Editing a minibinder against a BrnT family toxin

The target is a BrnT family toxin from Methylococcales, or possibly one domain of it: MQFEWDDAKNQLNIQKHGIDFQDACTIFDAAVLEWEQADALSEHGEIRINALGVMRGYEVFAVYCERQNGQLFALFQYGR

The starting design is a 75-residue minibinder: MSDLRIRIRNYEFDDDEDSVKIEATAVTSDGEEIDFTAKIDRDGVDVEVTEDDAPDISLVHERDGNKLTIKLEPN

A model of the two together, with the target as the first chain:
Amino acid sequence: MQFEWDDAKNQLNIQKHGIDFQDACTIFDAAVLEWEQADALSEHGEIRINALGVMRGYEVFAVYCERQNGQLFALFQYGR
Amino acid sequence: MSDLRIRIRNYEFDDDEDSVKIEATAVTSDGEEIDFTAKIDRDGVDVEVTEDDAPDISLVHERDGNKLTIKLEPN
């Protein structure tokens, strides 16, 4: 699965949580727990999906929507 | 008006196994609660309902390869 993201959001996420979206996407190469977000829609009318997975040394919580190429909105380490 | 949300109450990360275990509550729009635990590691996800106070809603999970999706469905 290929993802894209807003570069400004990625930079903000790196500053806040220390996670580059490119590195965090590796959780989708392994097992993940997913659920649709309660409000169902992003600011652009897309269904948002919450995903919880692990990467080496970290748990990762991701929010993304499915488009033709997927788009990440936010990543952070849960509990840090 | 039937928004559903998941509230994570606790988590534990195991550095040696690269695994996380959560204790969480699924909350219906009517305020009913289903408590569950999940363990996520690189090999899989396991979910167990620990308390179900939501008679009109069921917590279901659907597996697709490495992905486990949680949903709440009406009874």

The site centres on a target strand, V32 to E36, which pairs with the binder's last strand through backbone hydrogen bonds. Beside it, the target's L33, W35, L52 and V54 offer a nonpolar surface, bordered by the A30–A31 loop and by a turn and strand running from R56 to E59. All structures here are models, and the effect of each edit on binding is computed rather than measured. Edits always refer to the binder, and each round is compared with the baseline, the best design up to that point.

Round 1. F13L+D43V+N66Y+K67L alters both ends of the interface. Binder F13 rests on target G57, Y58 and E59, while D43 grazes target A31. Binder N66 lies against target A30 and A31, and K67 touches target V32 and forms a salt bridge with E34. The set is predicted to be strongly deleterious, so the starting design stays. No reliable pose emerges, and although losing the ring or the salt bridge could matter, the edits cannot be separated.

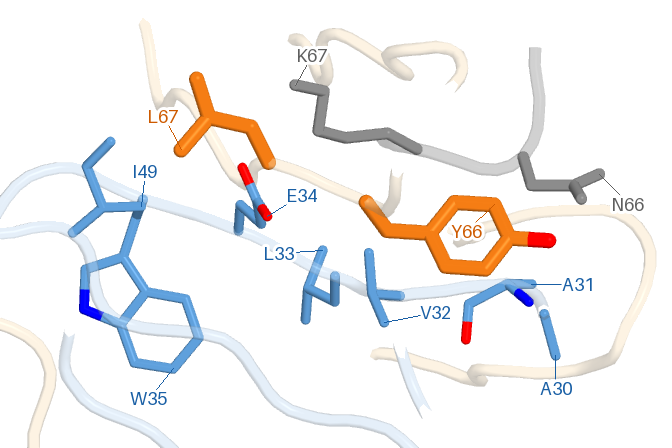
N66Y+K67L laid onto the baseline pose near target A30 to W35, with old side chains gray, new ones orange and target residues blue. Only one of the repeated predictions is pictured each time, with dashes for its possible hydrogen bonds; some don't hold up in repeat predictions, and the text doesn't count them.

Round 2. F13L+S19G+N66Q revisits binder F13 and N66 and also changes S19, which only brushes target V54. Predicted binding is much weaker, and the model cannot place the binder with confidence. Besides the loss of the F13 ring, glycine may loosen the binder's second strand.

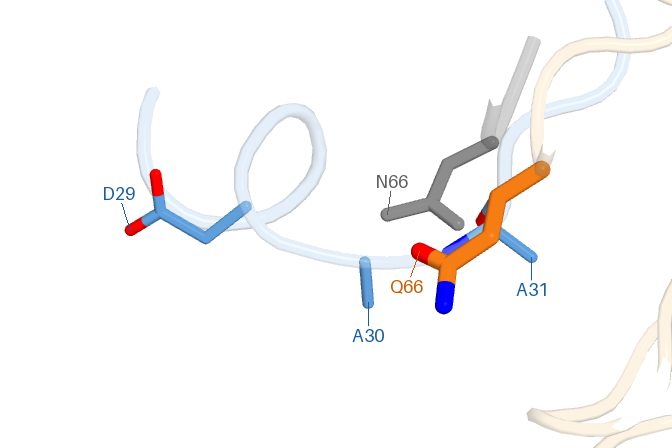
N66Q beside target D29, A30 and A31.

Round 3. In I8E+F13L+D18H+I22L, the F13 edit has new partners. Binder I8 has no lasting target contact, and I22 meets target L52. Binder D18 leans on target R56 and hydrogen bonds to the G57 backbone. The predicted effect is severely deleterious, with no dependable pose. F13L is common to every round so far, which makes it a suspect, though it never appears alone.

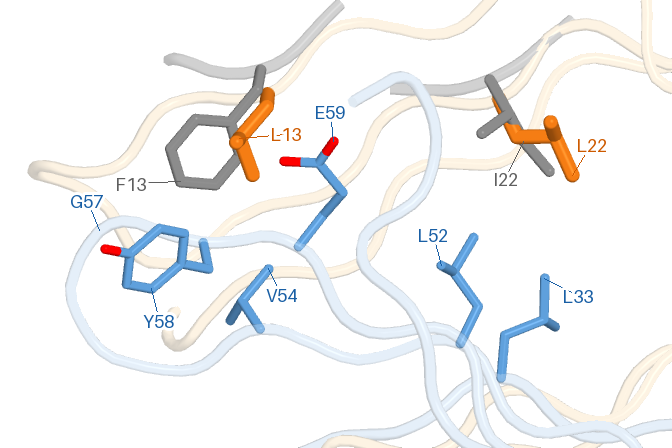
F13L+I22L laid onto the baseline pose, with target L52, V54 and G57 to E59.

Round 4. I6W+I8F+D41W+V45M enlarges four side chains. Binder I6 sits on target W35, D41 skims target A31 and V54, and V45 covers target A31 to L33, while I8 makes no stable contact. Predicted binding is far weaker, and the bound arrangement is uncertain. So much added bulk may crowd the interface or the binder's own core.

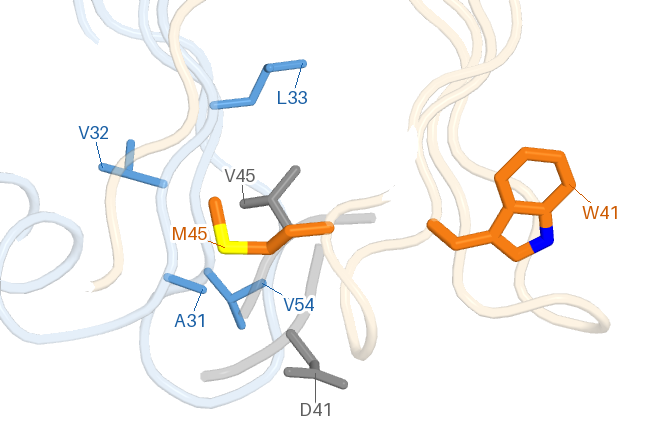
V45M+D41W near target A31, V32, L33 and V54.

Round 5. Next comes D3S+Y11Q+I40P+L68F. Binder D3 touches target A38 near the like-charged D39, Y11 meets target E59, and I40 lies on target L33 and L52. Binder L68 pairs with the backbone of target V32 and E34 and touches L33. The combination is predicted to be highly deleterious and yields no trustworthy complex. Proline is a plausible cause, since it lacks the backbone NH that a strand uses for pairing.

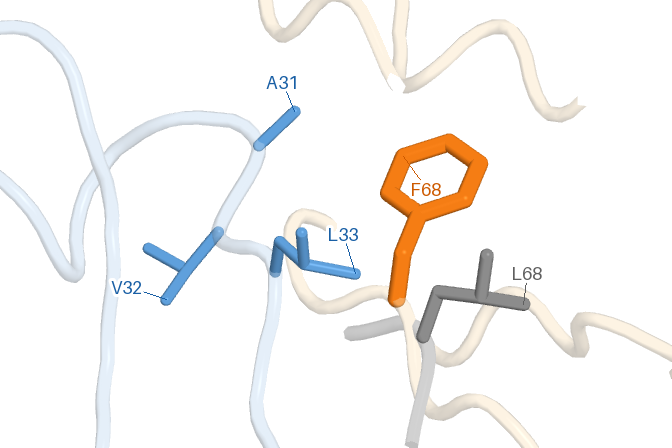
L68F beside target A31, V32 and L33.

Round 6. M1Q+D15E+D41S changes the periphery. Binder M1 has no persistent contact, D15 grazes target G57, and D41 lightly meets target A31 and V54. Predicted binding is stronger, and all three edits enter the baseline. Binder Q1 and E15 hold no steady contact, and S41 keeps the same light ones. Elsewhere, binder V20 gains target L52 and I40 gains target G53, while N66 loses target A31. A small, uncharged residue at 41 may let the nonpolar surfaces settle together, but the edited residues' own contacts do not explain the gain.

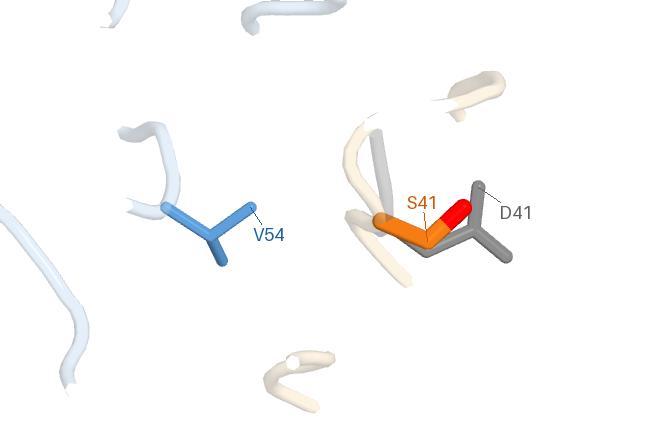
D41S next to target V54.

Round 7. F13M+D18Y+S41L replaces binder F13 and D18, which together hold target R56 to E59, along with the lightly engaged S41. The result is predicted to be strongly deleterious. Binder M13 only brushes target V54, and Y18 and L41 find no stable partner. Binder V20 also loses target L52 and E59, and I40 loses target L33. A few new contacts elsewhere apparently cannot make up for releasing the target's turn.

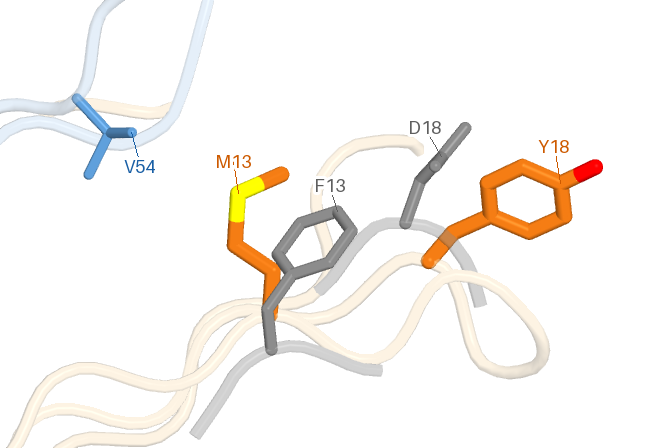
F13M+D18Y near target V54, with the baseline binder laid onto the variant's pose.

Round 8. The edits are D3M+A38L+K67S+T69S. Binder D3 sits near the like charge of target D39, and K67 rests on target V32 and E34. Binder A38 and T69 just reach target L33 and E34, respectively. Predicted binding is much weaker, with no convincing pose. Any relief of charge repulsion may be outweighed by trimming side chains on the pairing strand or by crowding at binder position 38.

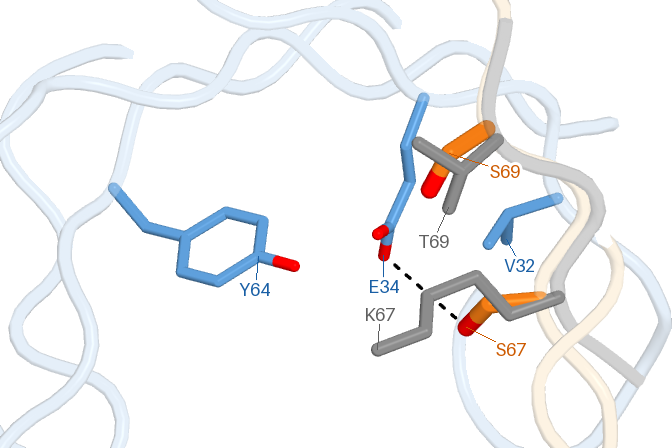
K67S+T69S with target V32, E34 and Y64.

Round 9. I6L+D18Y+N66M changes binder I6, on target W35, and D18, on target R56 and G57. In this baseline, binder N66 touches target A30 and hydrogen bonds to the backbones of D29 and V32. The set is predicted to be deleterious. Binder L6 keeps target W35, and M66 trades the bond to target D29 for contact with A31. Binder Y18 again has no steady partner, and F13 loses target E59, so a looser hold on the turn is a likely cause.

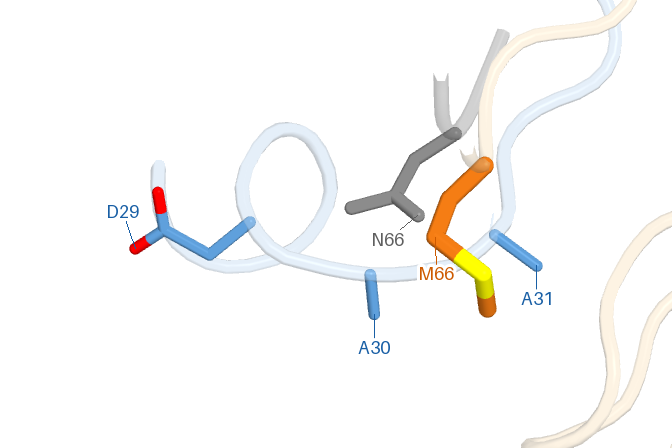
N66M alongside target D29, A30 and A31.

Round 10. I40K+R42S+T69K redistributes positive charge. Binder I40 covers target L33, L52 and G53, and T69 grazes target E34. Binder R42 touches target A30 and V54 and shares a backbone hydrogen bond with A31. Predicted binding is weaker. Binder K40 scarcely reaches target A31, and S42 and K69 have no lasting contacts. The pose shifts, moving binder F13 from target G57 and Y58 to L52. A charged lysine probably suits the nonpolar patch poorly, though losing binder R42 may also contribute.

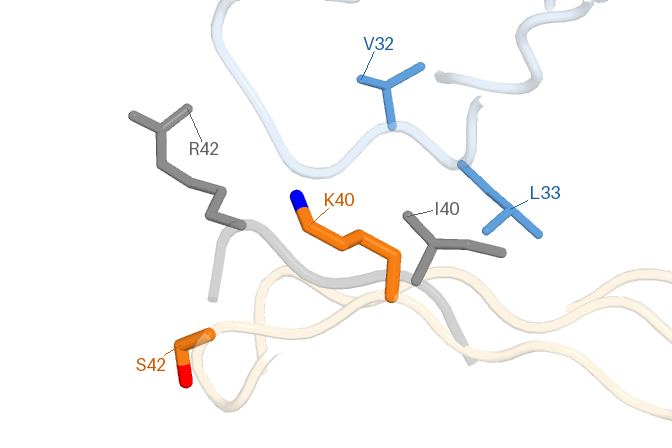
I40K+R42S near target V32 and L33, with the baseline binder laid onto the variant's pose.

Round 11. D18F+S41F+R42V+D43M makes four polar positions hydrophobic. Binder D18 and R42 hydrogen bond to target G57 and A31, respectively, while binder S41 and D43 make only glancing contacts. The predicted effect is severely deleterious, and no reliable pose is found. Phenylalanine cannot supply aspartate's side-chain hydrogen bonding, and greasy residues may gain little at the rim of the site.

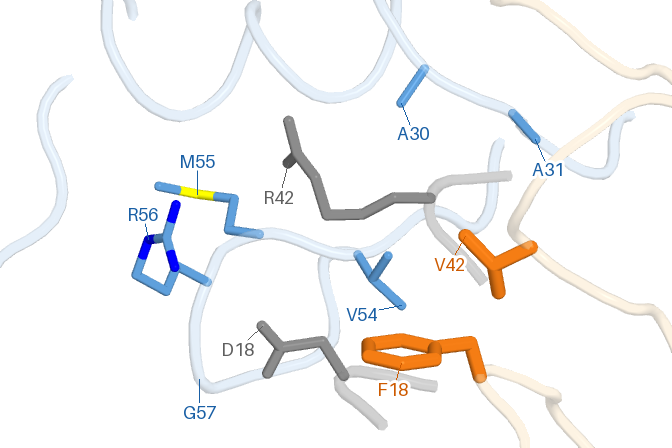
R42V+D18F laid onto the baseline pose, with target A30, A31 and V54 to G57.

Round 12. In L4M+V47F+N66L+L68N, binder L4 starts out skimming target W35, E36 and A38, and V47 skimming target L33. Binder N66 engages target D29, A30 and V32, and L68 pairs with target V32 and E34 while touching L33. The set is predicted to be beneficial and becomes the baseline. Binder L66 gives up the bond to target D29 but covers both A30 and A31. Binder N68 retains the strand pairing and adds a hydrogen bond to the target V32 backbone. Binder M4 stays marginal and F47 has no steady contact. Elsewhere, binder Y11 gains a hydrogen bond to target E59, and Q1 and S2 reach target L41 and E36, although binder I40 and V45 lose some packing. Leucine against two alanines and an amide beside the target backbone both make chemical sense, but neither is tested alone.

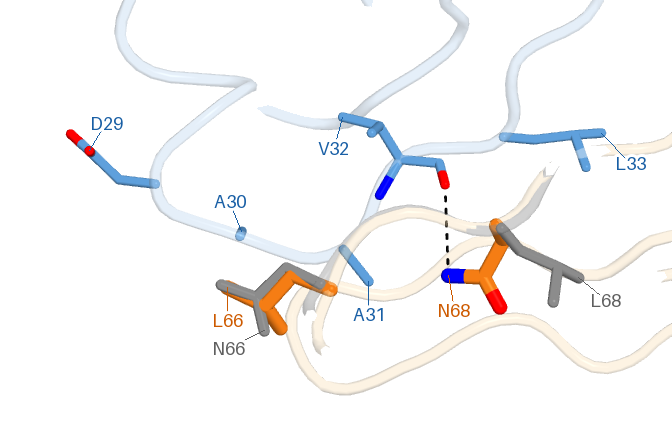
L68N+N66L along target D29 to L33.

Round 13. S41W+D43A+I70T changes binder S41 and D43, both grazing target A31, and binder I70, which lies on target L33 and W35 and pairs with E34. Predicted binding is far weaker. Binder W41 and A43 remain marginal. Binder T70 makes backbone bonds to target V32 and E34 but loses the nonpolar packing, and binder Y11 loses its hydrogen bond to target E59. This suggests that strand pairing needs hydrophobic support beside it.

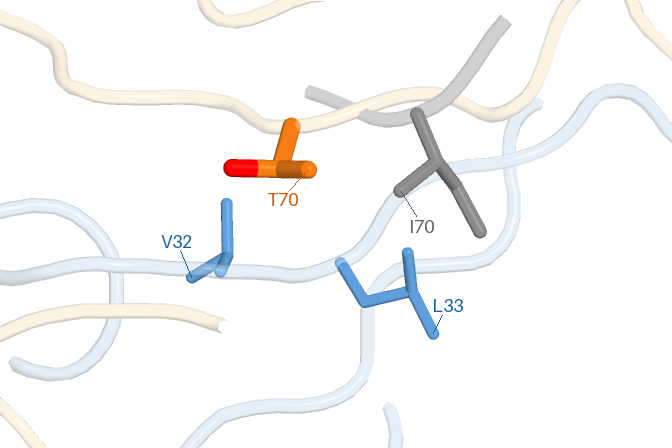
I70T near target V32 and L33, with the baseline binder laid onto the variant's pose.

Round 14. S2A+M4P+F13L+N68L includes a return to leucine at 68. Binder S2 touches target E36, M4 skims target W35, E36 and A38, F13 covers target G57 to E59, and N68 has its extra bond to target V32. The edits are predicted to be deleterious. Binder A2 loses contact, P4 only grazes target A38, and L68 keeps the pairing without the extra bond. In a shifted pose, binder L13 lies on target G53, V54 and E59, and D18 loses its bond to target G57. Leucine can therefore be accommodated at 13, but it seems not to hold the turn as the ring does.

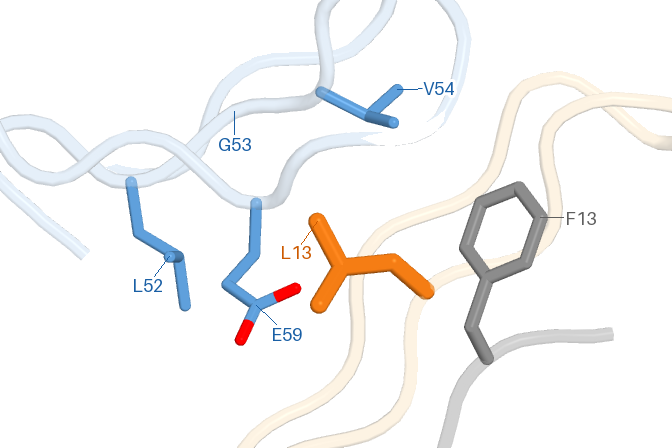
F13L with target L52, G53, V54 and E59, the baseline binder laid onto the variant's pose.

Round 15. I6L+D18E+A38Q+I40M spans the binding face. Binder I6 meets target W35, D18 holds target R56 and G57, A38 brushes target L33, and I40 rests on target L33 and L52. Predicted binding is much weaker, leaving no credible pose to inspect. Three edits preserve chemical class, so side-chain length and branching may matter, or glutamine may fit poorly at binder position 38.

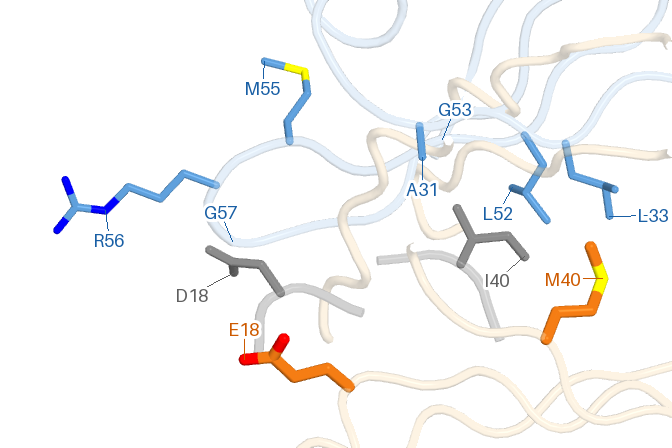
I40M+D18E laid onto the baseline pose, with target L33, L52, R56 and G57.

Round 16. I6T+V20A+N68K alters binder I6 on target W35, binder V20 on target L52, V54 and E59, and binder N68 on target V32 to E34. The set is predicted to be strongly deleterious, and the binder cannot be placed with confidence. Smaller side chains at 6 and 20 probably cover less nonpolar surface, and lysine may not reproduce asparagine's hydrogen bond.

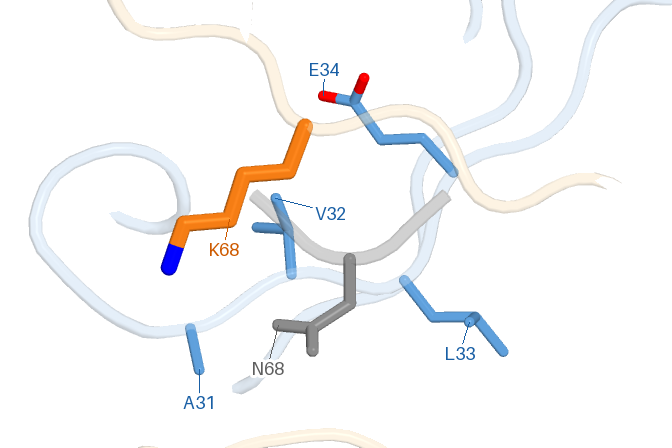
N68K laid onto the baseline pose beside target A31 to E34.

The best design is the baseline from round 12, carrying M1Q+D15E+D41S and L4M+V47F+N66L+L68N. Its predicted binding is much stronger than that of the starting design, and its interface is modelled with confidence.

Its sequence is: QSDMRIRIRNYEFDEDEDSVKIEATAVTSDGEEIDFTAKISRDGVDFEVTEDDAPDISLVHERDGLKNTIKLEPN

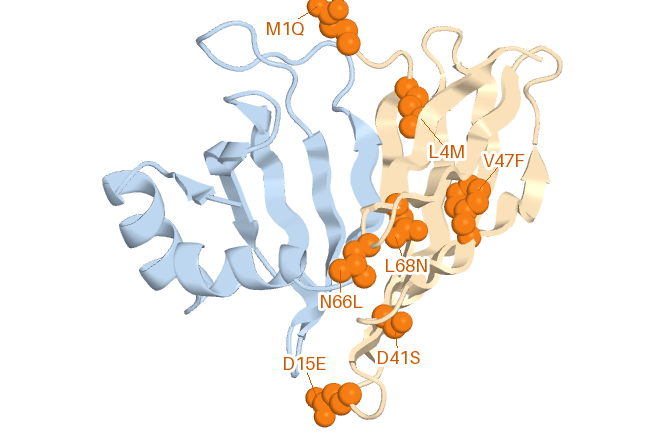
The final complex, with the target pale blue, the binder pale orange and side chains that differ from the start as orange spheres.

For this target, the predictions favor a paired strand backed by closely fitted nonpolar side chains, although every positional preference is inferred from grouped edits. Binder positions 66, 68 and 70 supply the backbone bonds to target V32 and E34. The favored combination has leucine at 66 over target A30 and A31, asparagine at 68 for an extra hydrogen bond, and isoleucine at 70 against target L33 and W35. Medium-sized aliphatic residues, binder I6, V20, I22, I40 and V45, cover the target's L33, W35, L52 and V54.

Around target R56 to E59, the predictions favor aromatic rings at binder 11 and 13 and a short hydrogen-bond acceptor, aspartate, at 18. Near target A30 and A31, they favor a small polar residue at binder 41 and keeping R42. They disfavor edit sets that replace binder F13 or D18, put charge or proline at 40, add bulk at 41, or make the hydrophobic contacts at 6, 20 and 70 smaller or more polar.